Researcher: What surface of the target does this nanobody cover?

Modeller: A largely helical patch on an anti-sigma-factor antagonist from Desulfonatronovibrionaceae, where hydrophobic side chains lie among polar and charged ones. Every structure and binding outcome here is computed, not measured.

Researcher: The target sequence is: MQGEENQLVLKIDQNIVSANAKEIKEKLKESIPQESGTLVVDLGQVDQVDSIGVGVLIATFNSLKKEGKGFKLVNVDDNLYNLFQVMRLNKHFEIEGKN

The starting nanobody is: QVQLVESGGGLVQAGGSLRLSCAASGSVRIILQTGWYRQAPGKQRELVAAIDFNGRTNYADSVKGRFTISRGNAKNTVYLQMNSLSVEDTAVYYCAALVLEDDDEDGSIYEYAYWGQGTQVTVSS

In silico complex, binder last:
């Protein structure tokens, strides 16, 4: 069985770019586990992230870290996975590619 | 650290064109956004144009249609093509690069801007 970590999964159904950054930031904020735990964000439907979108992701990570909570990205396509690795984001939180 | 070197400034007659270059060197970290800013005497520094790592651009209203920001083949050089220049474009032009930095103390991630030394653009009537 999986460990006892409290996880909440949020699936993002649009690219994370300036035009929708405010909406996505609010969805992420609303999905933060109320107690200790990890926010898992499913990027399977996300093809693009611009500089504003990166800012949304790191702001979410920073907020979770201050509360002792985890942050994890899953189903990340190859191009975004490589981009996040070059940005060294994988040093701060788990990033899983598509199967 | 990222180091930025601007070039291409100078004196030009109104209606003329200049092309500024911004070359980045140093750390191999990805640059989120490179921007051109300008500061005329007695005025605050203002954004002129920016380009992000995906190639998306942003322009000040005062330069739309006249200025074009672009990235060079090497991707560590950014250009500003300035056409139809007027005396109001006279300023020192600065290149700035926005990168992600780690806070070693608390492990957070923050955005940091590196600046060039500036290049003078003077438009004569």
């Amino acid at each position: 069985m999986q460990g006892e970590e409290n996880q909440l999964v949020l699936k993002i159904d649009q690219n994370i770019v300036s035009a929708n950054a405010k909406e996505i930031k609010e969805k992420l904020k609303e999905s933060i586990p109320q107690e200790s735990g990890t926010l898992v964000v499913d990027l399977g439907q996300v093809d693009q992230v611009d500089s504003i979108g990166v800012g949304v992701l790191i702001a979410t990570f920073n907020s979770l870290k201050k509360e002792g909570k985890g942050f994890k990205l899953v189903n990340v396509d190859d191009n975004l996975y490589n981009l996040f690795q070059v940005m060294r984001l994988n040093k701060h939180f788990e990033i899983e590619g598509k199967n | 650290q990222v180091q930025l070197v601007e070039s291409g400034g100078g004196l030009v007659q109104a209606g003329g064109s200049l092309r500024l270059s911004c070359a980045a060197s140093g750390s191999v970290r990805i640059i989120l956004q490179t921007g051109w800013y300008r500061q005329a005497p007695g005025k605050q520094r203002e954004l002129v144009a920016a380009i992000d790592f995906n190639g998306r651009t942003n322009y000040a209203d005062s330069v739309k249609g006249r200025f074009t920001i672009s990235r060079g083949n090497a991707k560590n050089t950014v250009y500003l093509q300035m056409n139809s220049l007027s005396v109001e474009d006279t300023a020192v032009y600065y290149c700035a690069a926005l990168v992600l930095e780690d806070d070693d103390e608390d492990g957070s991630i923050y955005e940091y801007a590196y600046w060039g030394q500036g290049t003078q653009v003077t438009v004569s009537s």

How do they meet?

Modeller: Numbering runs sequentially along each chain, not by an antibody scheme. Of the binder's three loops, CDR1 lies against target Val86 and Met87, CDR2 around target Asp50 and Val54, and CDR3 over target Ile58, Phe61 and His92. Each variant is compared with the parent sequence, meaning the best design so far.

Researcher: What does Ile109Asn do in the binder's CDR3?

Modeller: Ile109 rests against target Ile58, Phe61 and His92, and its backbone hydrogen-bonds to Asn62. Predicted binding is much weaker with asparagine. The binder cannot be placed reliably, probably because a polar amide suits this greasy site poorly.

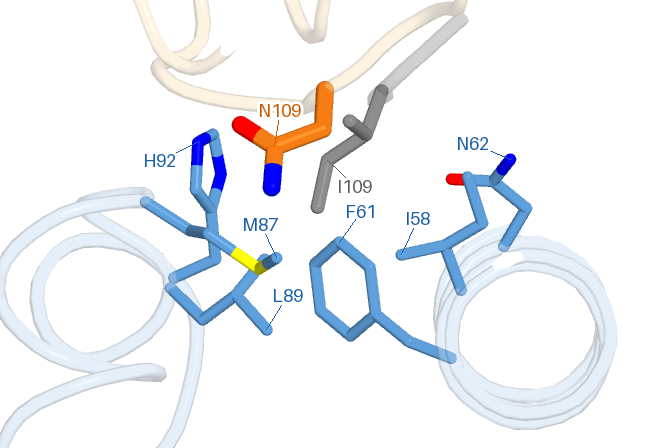
Ile109Asn laid onto the parent's pose, with the old side chain gray, the new one orange, and target residues including Ile58, Phe61 and His92 blue. Only one of the repeated predictions is pictured each time, with dashes for its possible hydrogen bonds; some don't hold up in repeat predictions, and the text doesn't count them.

Researcher: And Arg29Ile with Gln33His, in CDR1?

Modeller: Arg29 sits near the target's similarly charged Arg88, while Gln33 grazes target Ser51. The pair is predicted to be deleterious. Ile29 finds no lasting partner, His33 still grazes Ser51, and binder Asp106 gains a backbone hydrogen bond to target Lys65. These contacts do not explain the decline.

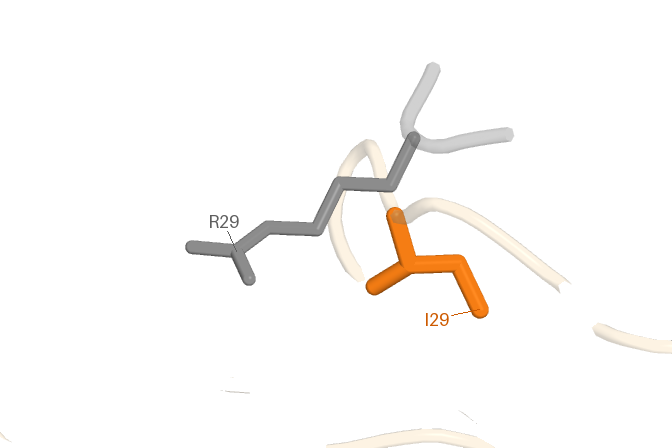
Arg29Ile, with no target residue near enough to draw.

Researcher: What about Asp52Thr in CDR2 together with Ile109Val?

Modeller: Asp52 lies near another negative charge, target Asp50, and Ile109 occupies the site by target Ile58. Predicted binding is far weaker. No dependable pose emerges, so neither mutation can be singled out.

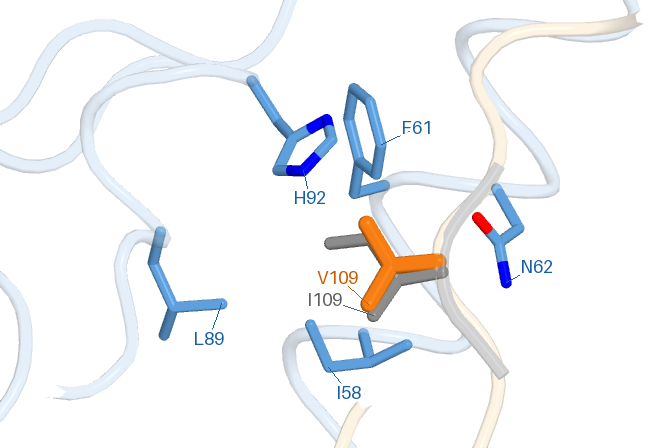
Ile109Val beside target Ile58, Phe61 and His92.

Researcher: How does Phe53Val with Glu111His fare?

Modeller: Phe53 in CDR2 spreads across target Asp50, Ser51, Val54, Leu83 and Met87, whereas Glu111 in CDR3 only brushes target Gly55 and Ile58. This combination is predicted to be strongly deleterious and leaves the binder's placement uncertain. Valine plausibly cannot cover what the ring covers, although His111 may also contribute.

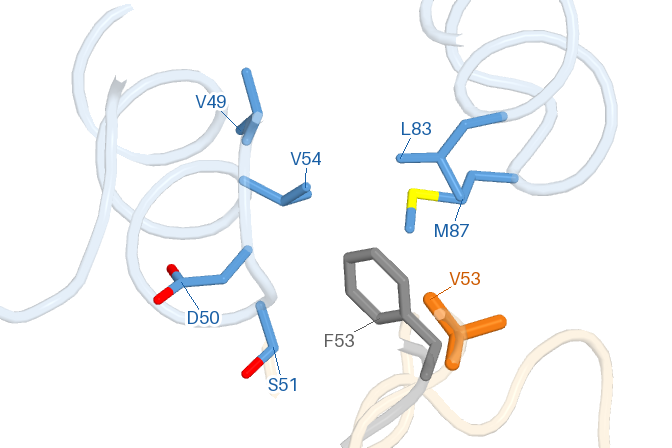
Phe53Val among target Asp50, Val54, Leu83 and Met87.

Researcher: Suppose CDR3 takes two tyrosines, Gly107Tyr and Ile109Tyr?

Modeller: Gly107 skims target Phe61, Lys65 and His92, next to where Ile109 packs. Predicted binding is weaker, with no trustworthy pose. Two bulky rings may crowd the loop, or it may need glycine's flexibility.

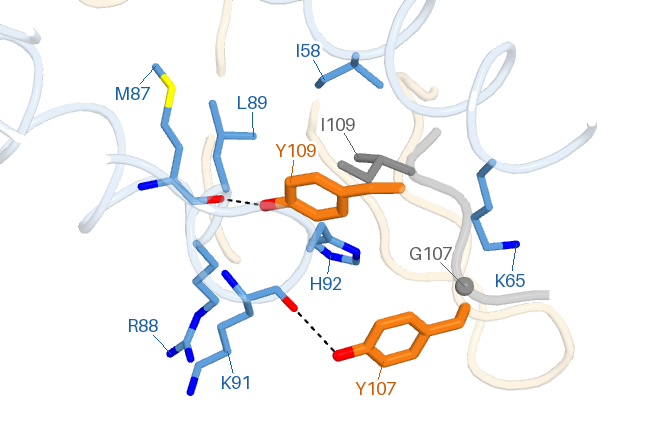
Gly107Tyr and Ile109Tyr near target Ile58, Lys65 and His92.

Researcher: What happens with Ile30Tyr, Gln33His, Ile109Val and Glu111Gln together?

Modeller: Ile30 in CDR1 leans on target Val86 and Met87, and Ile109 on target Ile58, Phe61 and His92. Gln33 and Glu111 make only glancing contacts. Predicted binding is stronger, and this variant becomes the parent sequence.

Tyr30 keeps the same partners, and Val109 retains target Ile58, His92 and the Asn62 bond, though not Phe61. His33 and Gln111 touch only lightly, while binder Arg29 now hydrogen-bonds to the backbone of target Met87. CDR1 may be better seated, but no single mutation can take the credit.

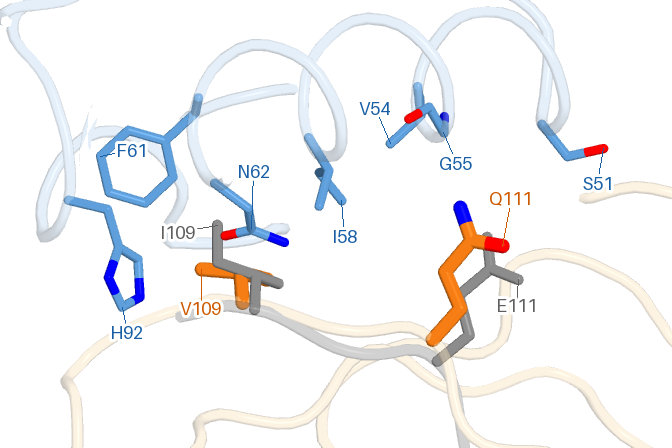
Ile109Val and Glu111Gln with target Ser51, Val54, Ile58 and His92.

Researcher: On that parent, what does Arg29Ile do alone?

Modeller: It removes the arginine that bonds to the backbone of target Met87. The mutation is predicted to be neutral and is not kept. Ile29 lies against target Met87 and Arg88, and binder Asp102 gains packing against target His92, so new packing may offset the lost bond.

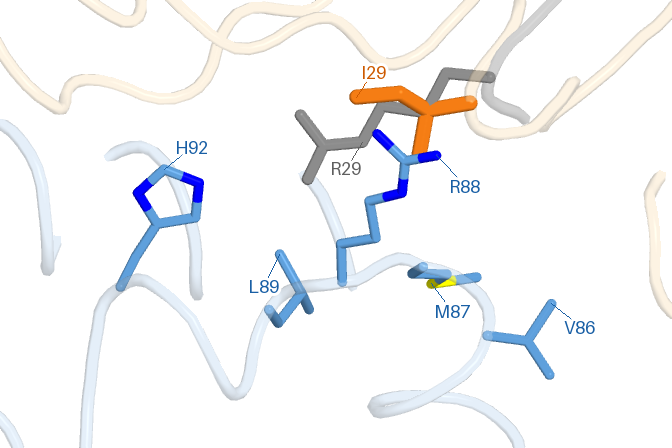
Arg29Ile next to target Val86, Met87 and Arg88.

Researcher: And Tyr110His, in CDR3?

Modeller: Tyr110 has no consistent contact with the target. Predicted binding is essentially unchanged, so tyrosine stays. His110 just reaches target Ile58 and Asn62, while binder Asp102 and Gln111 settle against target His92 and Ile58, respectively. The position seems peripheral.

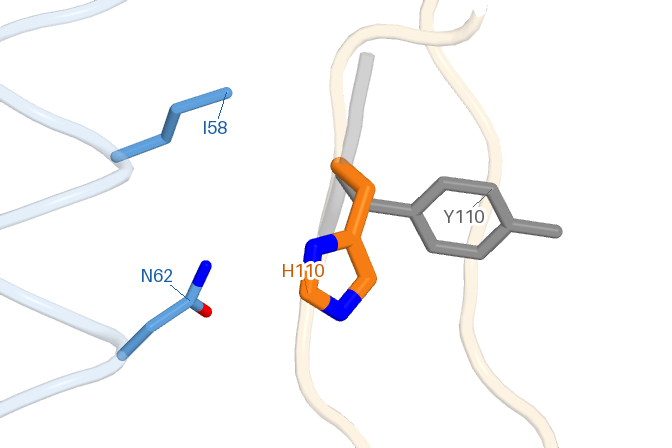
Tyr110His near target Ile58 and Asn62.

Researcher: What comes of restoring isoleucine with Val109Ile?

Modeller: Val109 touches target Ile58 and His92, with its backbone bonded to Asn62. The reversal is predicted to be neutral, and valine remains. Isoleucine additionally reaches target Phe61, but either branched hydrophobic side chain apparently fills the site well enough.

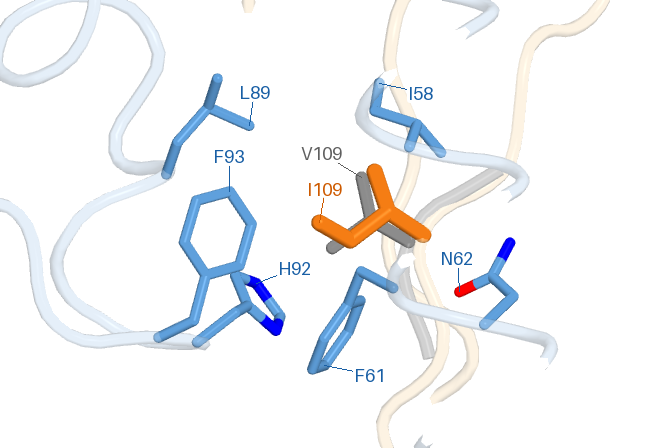
Val109Ile among target Ile58, Phe61, Asn62 and His92.

Researcher: How about Arg29Lys with Asp102Gly?

Modeller: Arg29 hydrogen-bonds to the backbone of target Met87, and Asp102, in CDR3, bonds to target His92. Here predicted binding is weaker. Lys29 merely brushes target Arg88, and Gly102 has no stable contact. The lost bonds are a likely cause, though their shares cannot be separated.

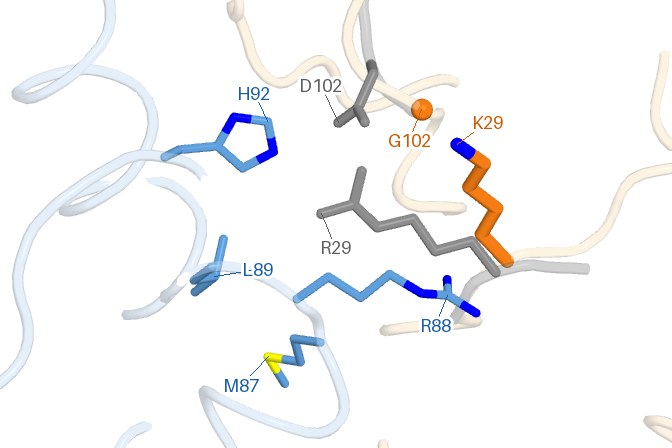
Arg29Lys and Asp102Gly with target Met87, Arg88 and His92.

Researcher: And Arg29Trp with Asp102Arg, at the same positions?

Modeller: The parent's residues again supply the bonds to target Met87 and His92. These replacements are predicted to be highly deleterious, and no convincing complex forms. Arginine may be repelled by target Arg88 and Lys91, or tryptophan may be too large.

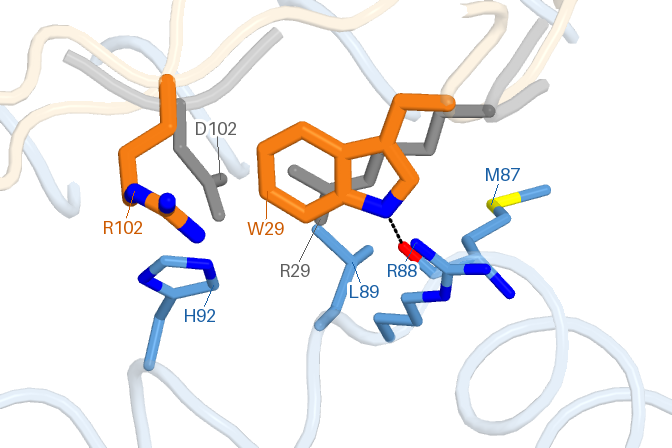
Arg29Trp and Asp102Arg beside target Met87, Arg88 and His92.

Researcher: What of Arg29Ile, Asp52Asn, Asp102Val and Val109Glu combined?

Modeller: Arg29 and Asp102 make those same bonds, Asp52 rests on target Ser51 near Asp50, and Val109 meets target Ile58 and His92. Predicted binding is much weaker, and the pose is unresolved. Burying a charge at position 109 is probably costly, but the other mutations cloud the attribution.

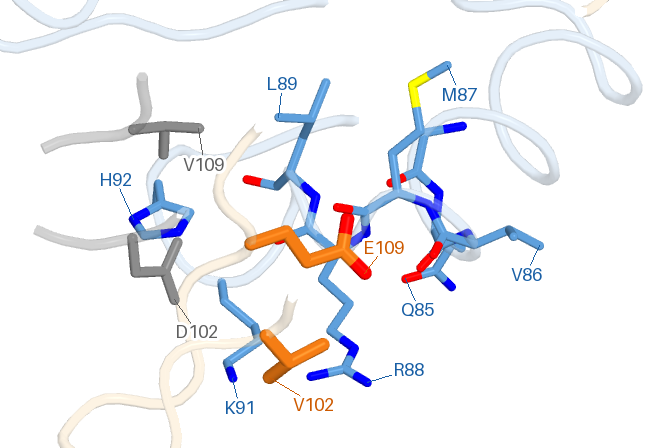
Val109Glu and Asp102Val laid onto the parent's pose, near target Met87, Arg88, Lys91 and His92.

Researcher: What follows from Leu32Lys with Val109Phe?

Modeller: Leu32 in CDR1 nestles against target Val54 and Met87, and Val109 against target Ile58 and His92. The variant is predicted to be severely deleterious, with no reliable placement. Lysine brings charge to a hydrophobic surface and phenylalanine may overfill its site, so either could be responsible.

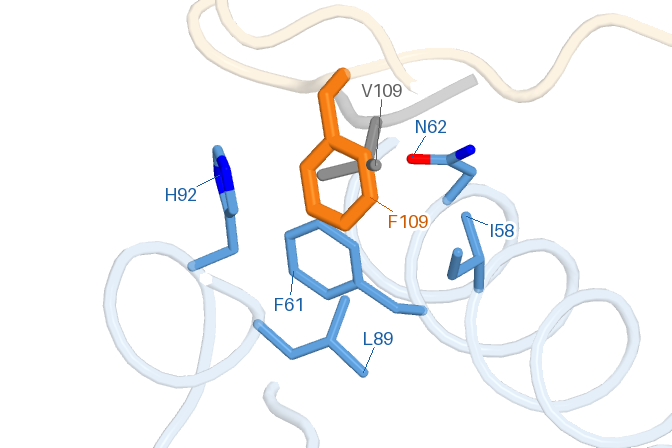
Val109Phe with target Ile58, Phe61 and His92.

Researcher: And Tyr30Pro on its own?

Modeller: Tyr30 covers target Val86 and Met87. With proline, predicted binding is far weaker. Pro30 keeps only Met87, binder Arg29 loses its bond to that residue's backbone, and binder Asp52 is no longer near target Asp50. Proline offers less surface and restricts the backbone, which probably disturbs how CDR1 sits.

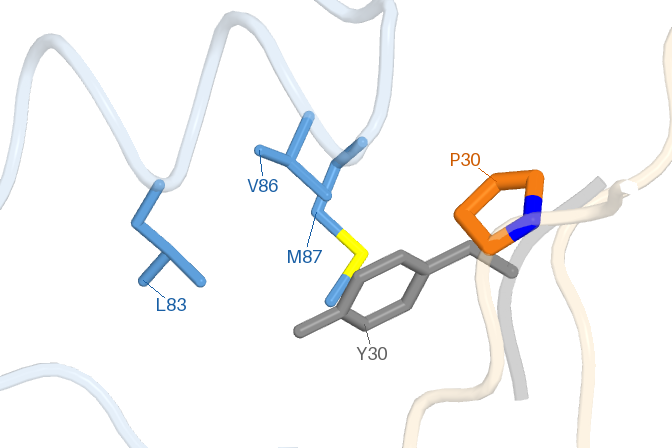
Tyr30Pro beside target Leu83, Val86 and Met87.

Researcher: What about Val28Ile with Arg29Ile, neighbors in CDR1?

Modeller: Val28 makes no persistent target contact, while Arg29 bonds to the backbone of target Met87. The pair is predicted to be beneficial, and both mutations enter the parent sequence. Ile29 lies against target Arg88, and binder Asp102 gains packing against target His92. Since Arg29Ile alone is neutral, Ile28 seems to matter, by itself or with Ile29. It has no lasting target contact either, so the contacts leave its role unexplained.

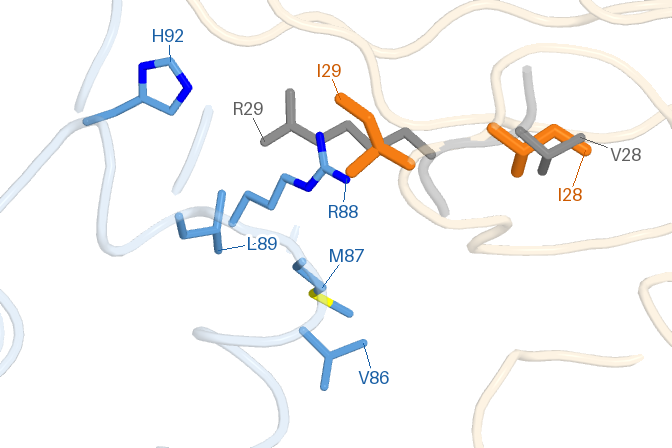
Val28Ile and Arg29Ile with target Met87, Arg88 and His92.

Researcher: How does Val109Ile behave in this background?

Modeller: Val109 now touches target Phe61 as well as Ile58 and His92, and keeps its backbone bond to Asn62. Predicted binding stays about level, so valine is retained. Isoleucine has the same partners, suggesting that its extra carbon adds little.

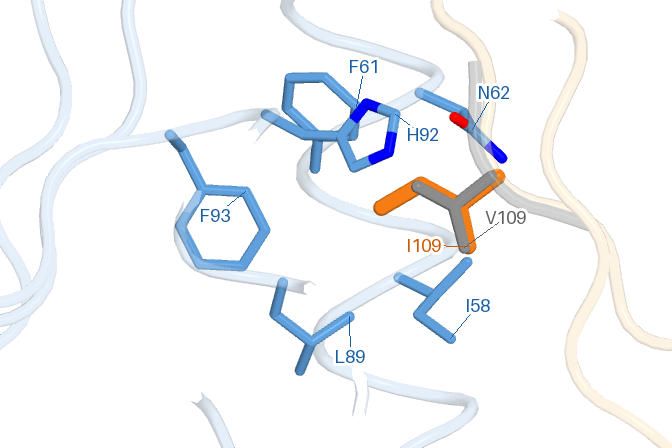
Val109Ile near target Ile58, Phe61, Asn62 and His92.

Researcher: What does Arg56Thr do in CDR2?

Modeller: Arg56 makes only fleeting contact with target Val17, Gln48 and Asp50. Predicted binding is stronger with threonine, which joins the parent sequence. Thr56 holds no target contact itself, but binder Ile29, Asp52 and Phe53 gain packing against target Met87, Ser51 and Val49, respectively. Asp52 also no longer lies close to target Asp50. Removing a long, loosely engaged side chain may let the loop settle more snugly.

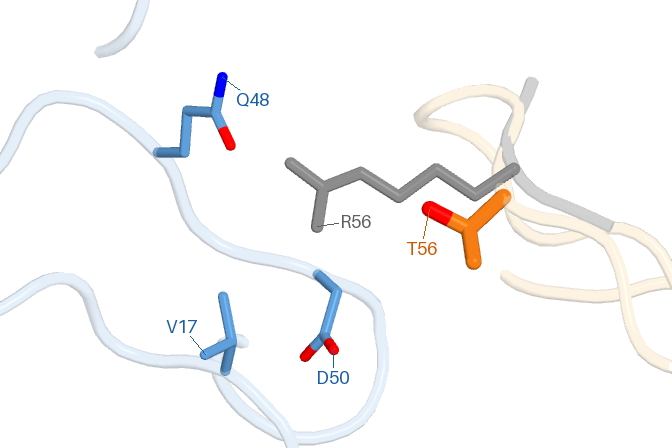
Arg56Thr with target Val17, Gln48 and Asp50.

Researcher: And Asp102Tyr with Val109Ile?

Modeller: Asp102 now forms a salt bridge with target Lys91, besides bonding to and resting against His92. Val109 sits in its usual hydrophobic site. Together the mutations are predicted to be deleterious. Tyr102 bonds to the backbone of target Met87 and leans on Arg88 and His92, Ile109 adds target Leu89, and binder Ile29 loses Met87. Because Val109Ile is neutral in earlier parents, losing aspartate's salt bridge and His92 bond is the likelier cause.

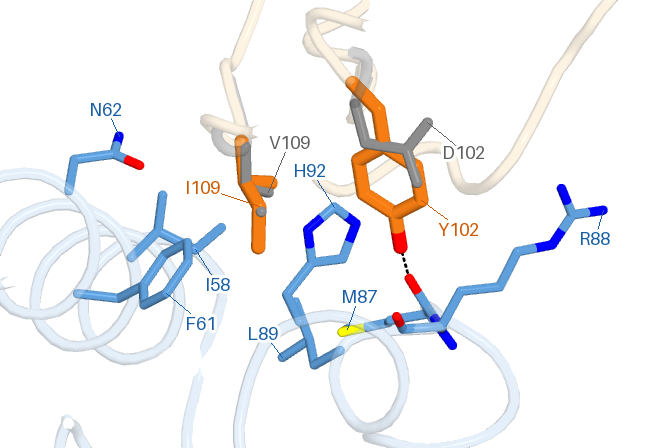
Asp102Tyr and Val109Ile among target Ile58, Met87, Arg88 and His92.

Researcher: What is the effect of Val109Ser?

Modeller: Valine fits against target Ile58, Phe61 and His92, with its backbone bonded to Asn62. Predicted binding becomes much weaker. Ser109 keeps that bond and adds one to target His92, but its packing disappears, as does that of binder Asp102 against His92. An extra hydrogen bond apparently cannot replace hydrophobic contact here.

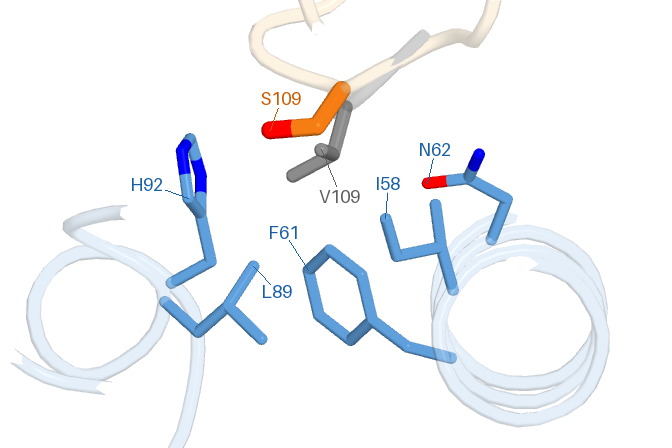
Val109Ser beside target Ile58, Phe61, Asn62 and His92.

Researcher: Which design is best overall?

Modeller: The one carrying Val28Ile, Arg29Ile, Ile30Tyr, Gln33His, Arg56Thr, Ile109Val and Glu111Gln, whose predicted binding is much stronger than the starting nanobody's, with a confidently modelled interface. Its sequence is: QVQLVESGGGLVQAGGSLRLSCAASGSIIYILHTGWYRQAPGKQRELVAAIDFNGTTNYADSVKGRFTISRGNAKNTVYLQMNSLSVEDTAVYYCAALVLEDDDEDGSVYQYAYWGQGTQVTVSS

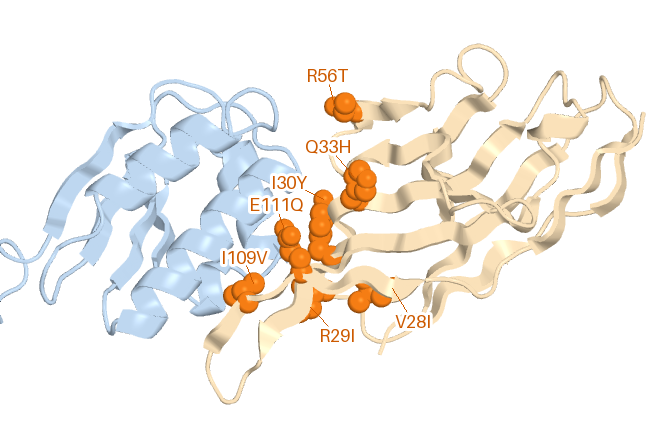
The whole final complex, with the target pale blue, the binder pale orange, and side chains that differ from the start as orange spheres.

Researcher: So what does this target want from a binder?

Modeller: The predictions favor hydrophobic cover over two neighboring areas. Around target Val54, Leu83 and Met87, that comes from the binder's aromatic Tyr30 and Phe53 and aliphatic Ile29, Leu32 and Leu100. At target Ile58, Phe61 and His92, they favor valine or isoleucine at binder position 109, with its backbone bonded to target Asn62.

Polar contacts border these areas in the final model. Binder Asp102 and Asp104 pair with target Lys91, Asp102 also bonds to target His92, and Asp52 bonds to target Ser51. Away from direct contact, the predictions prefer threonine to arginine at binder position 56, and favor Ile28 alongside Ile29.

They argue against polar residues at binder position 109 and proline at 30. Less certainly, because these mutations come in combinations, they also disfavor aromatic rings at 109, a charge at 32, a smaller side chain at 53, and replacing Asp52 or Asp102.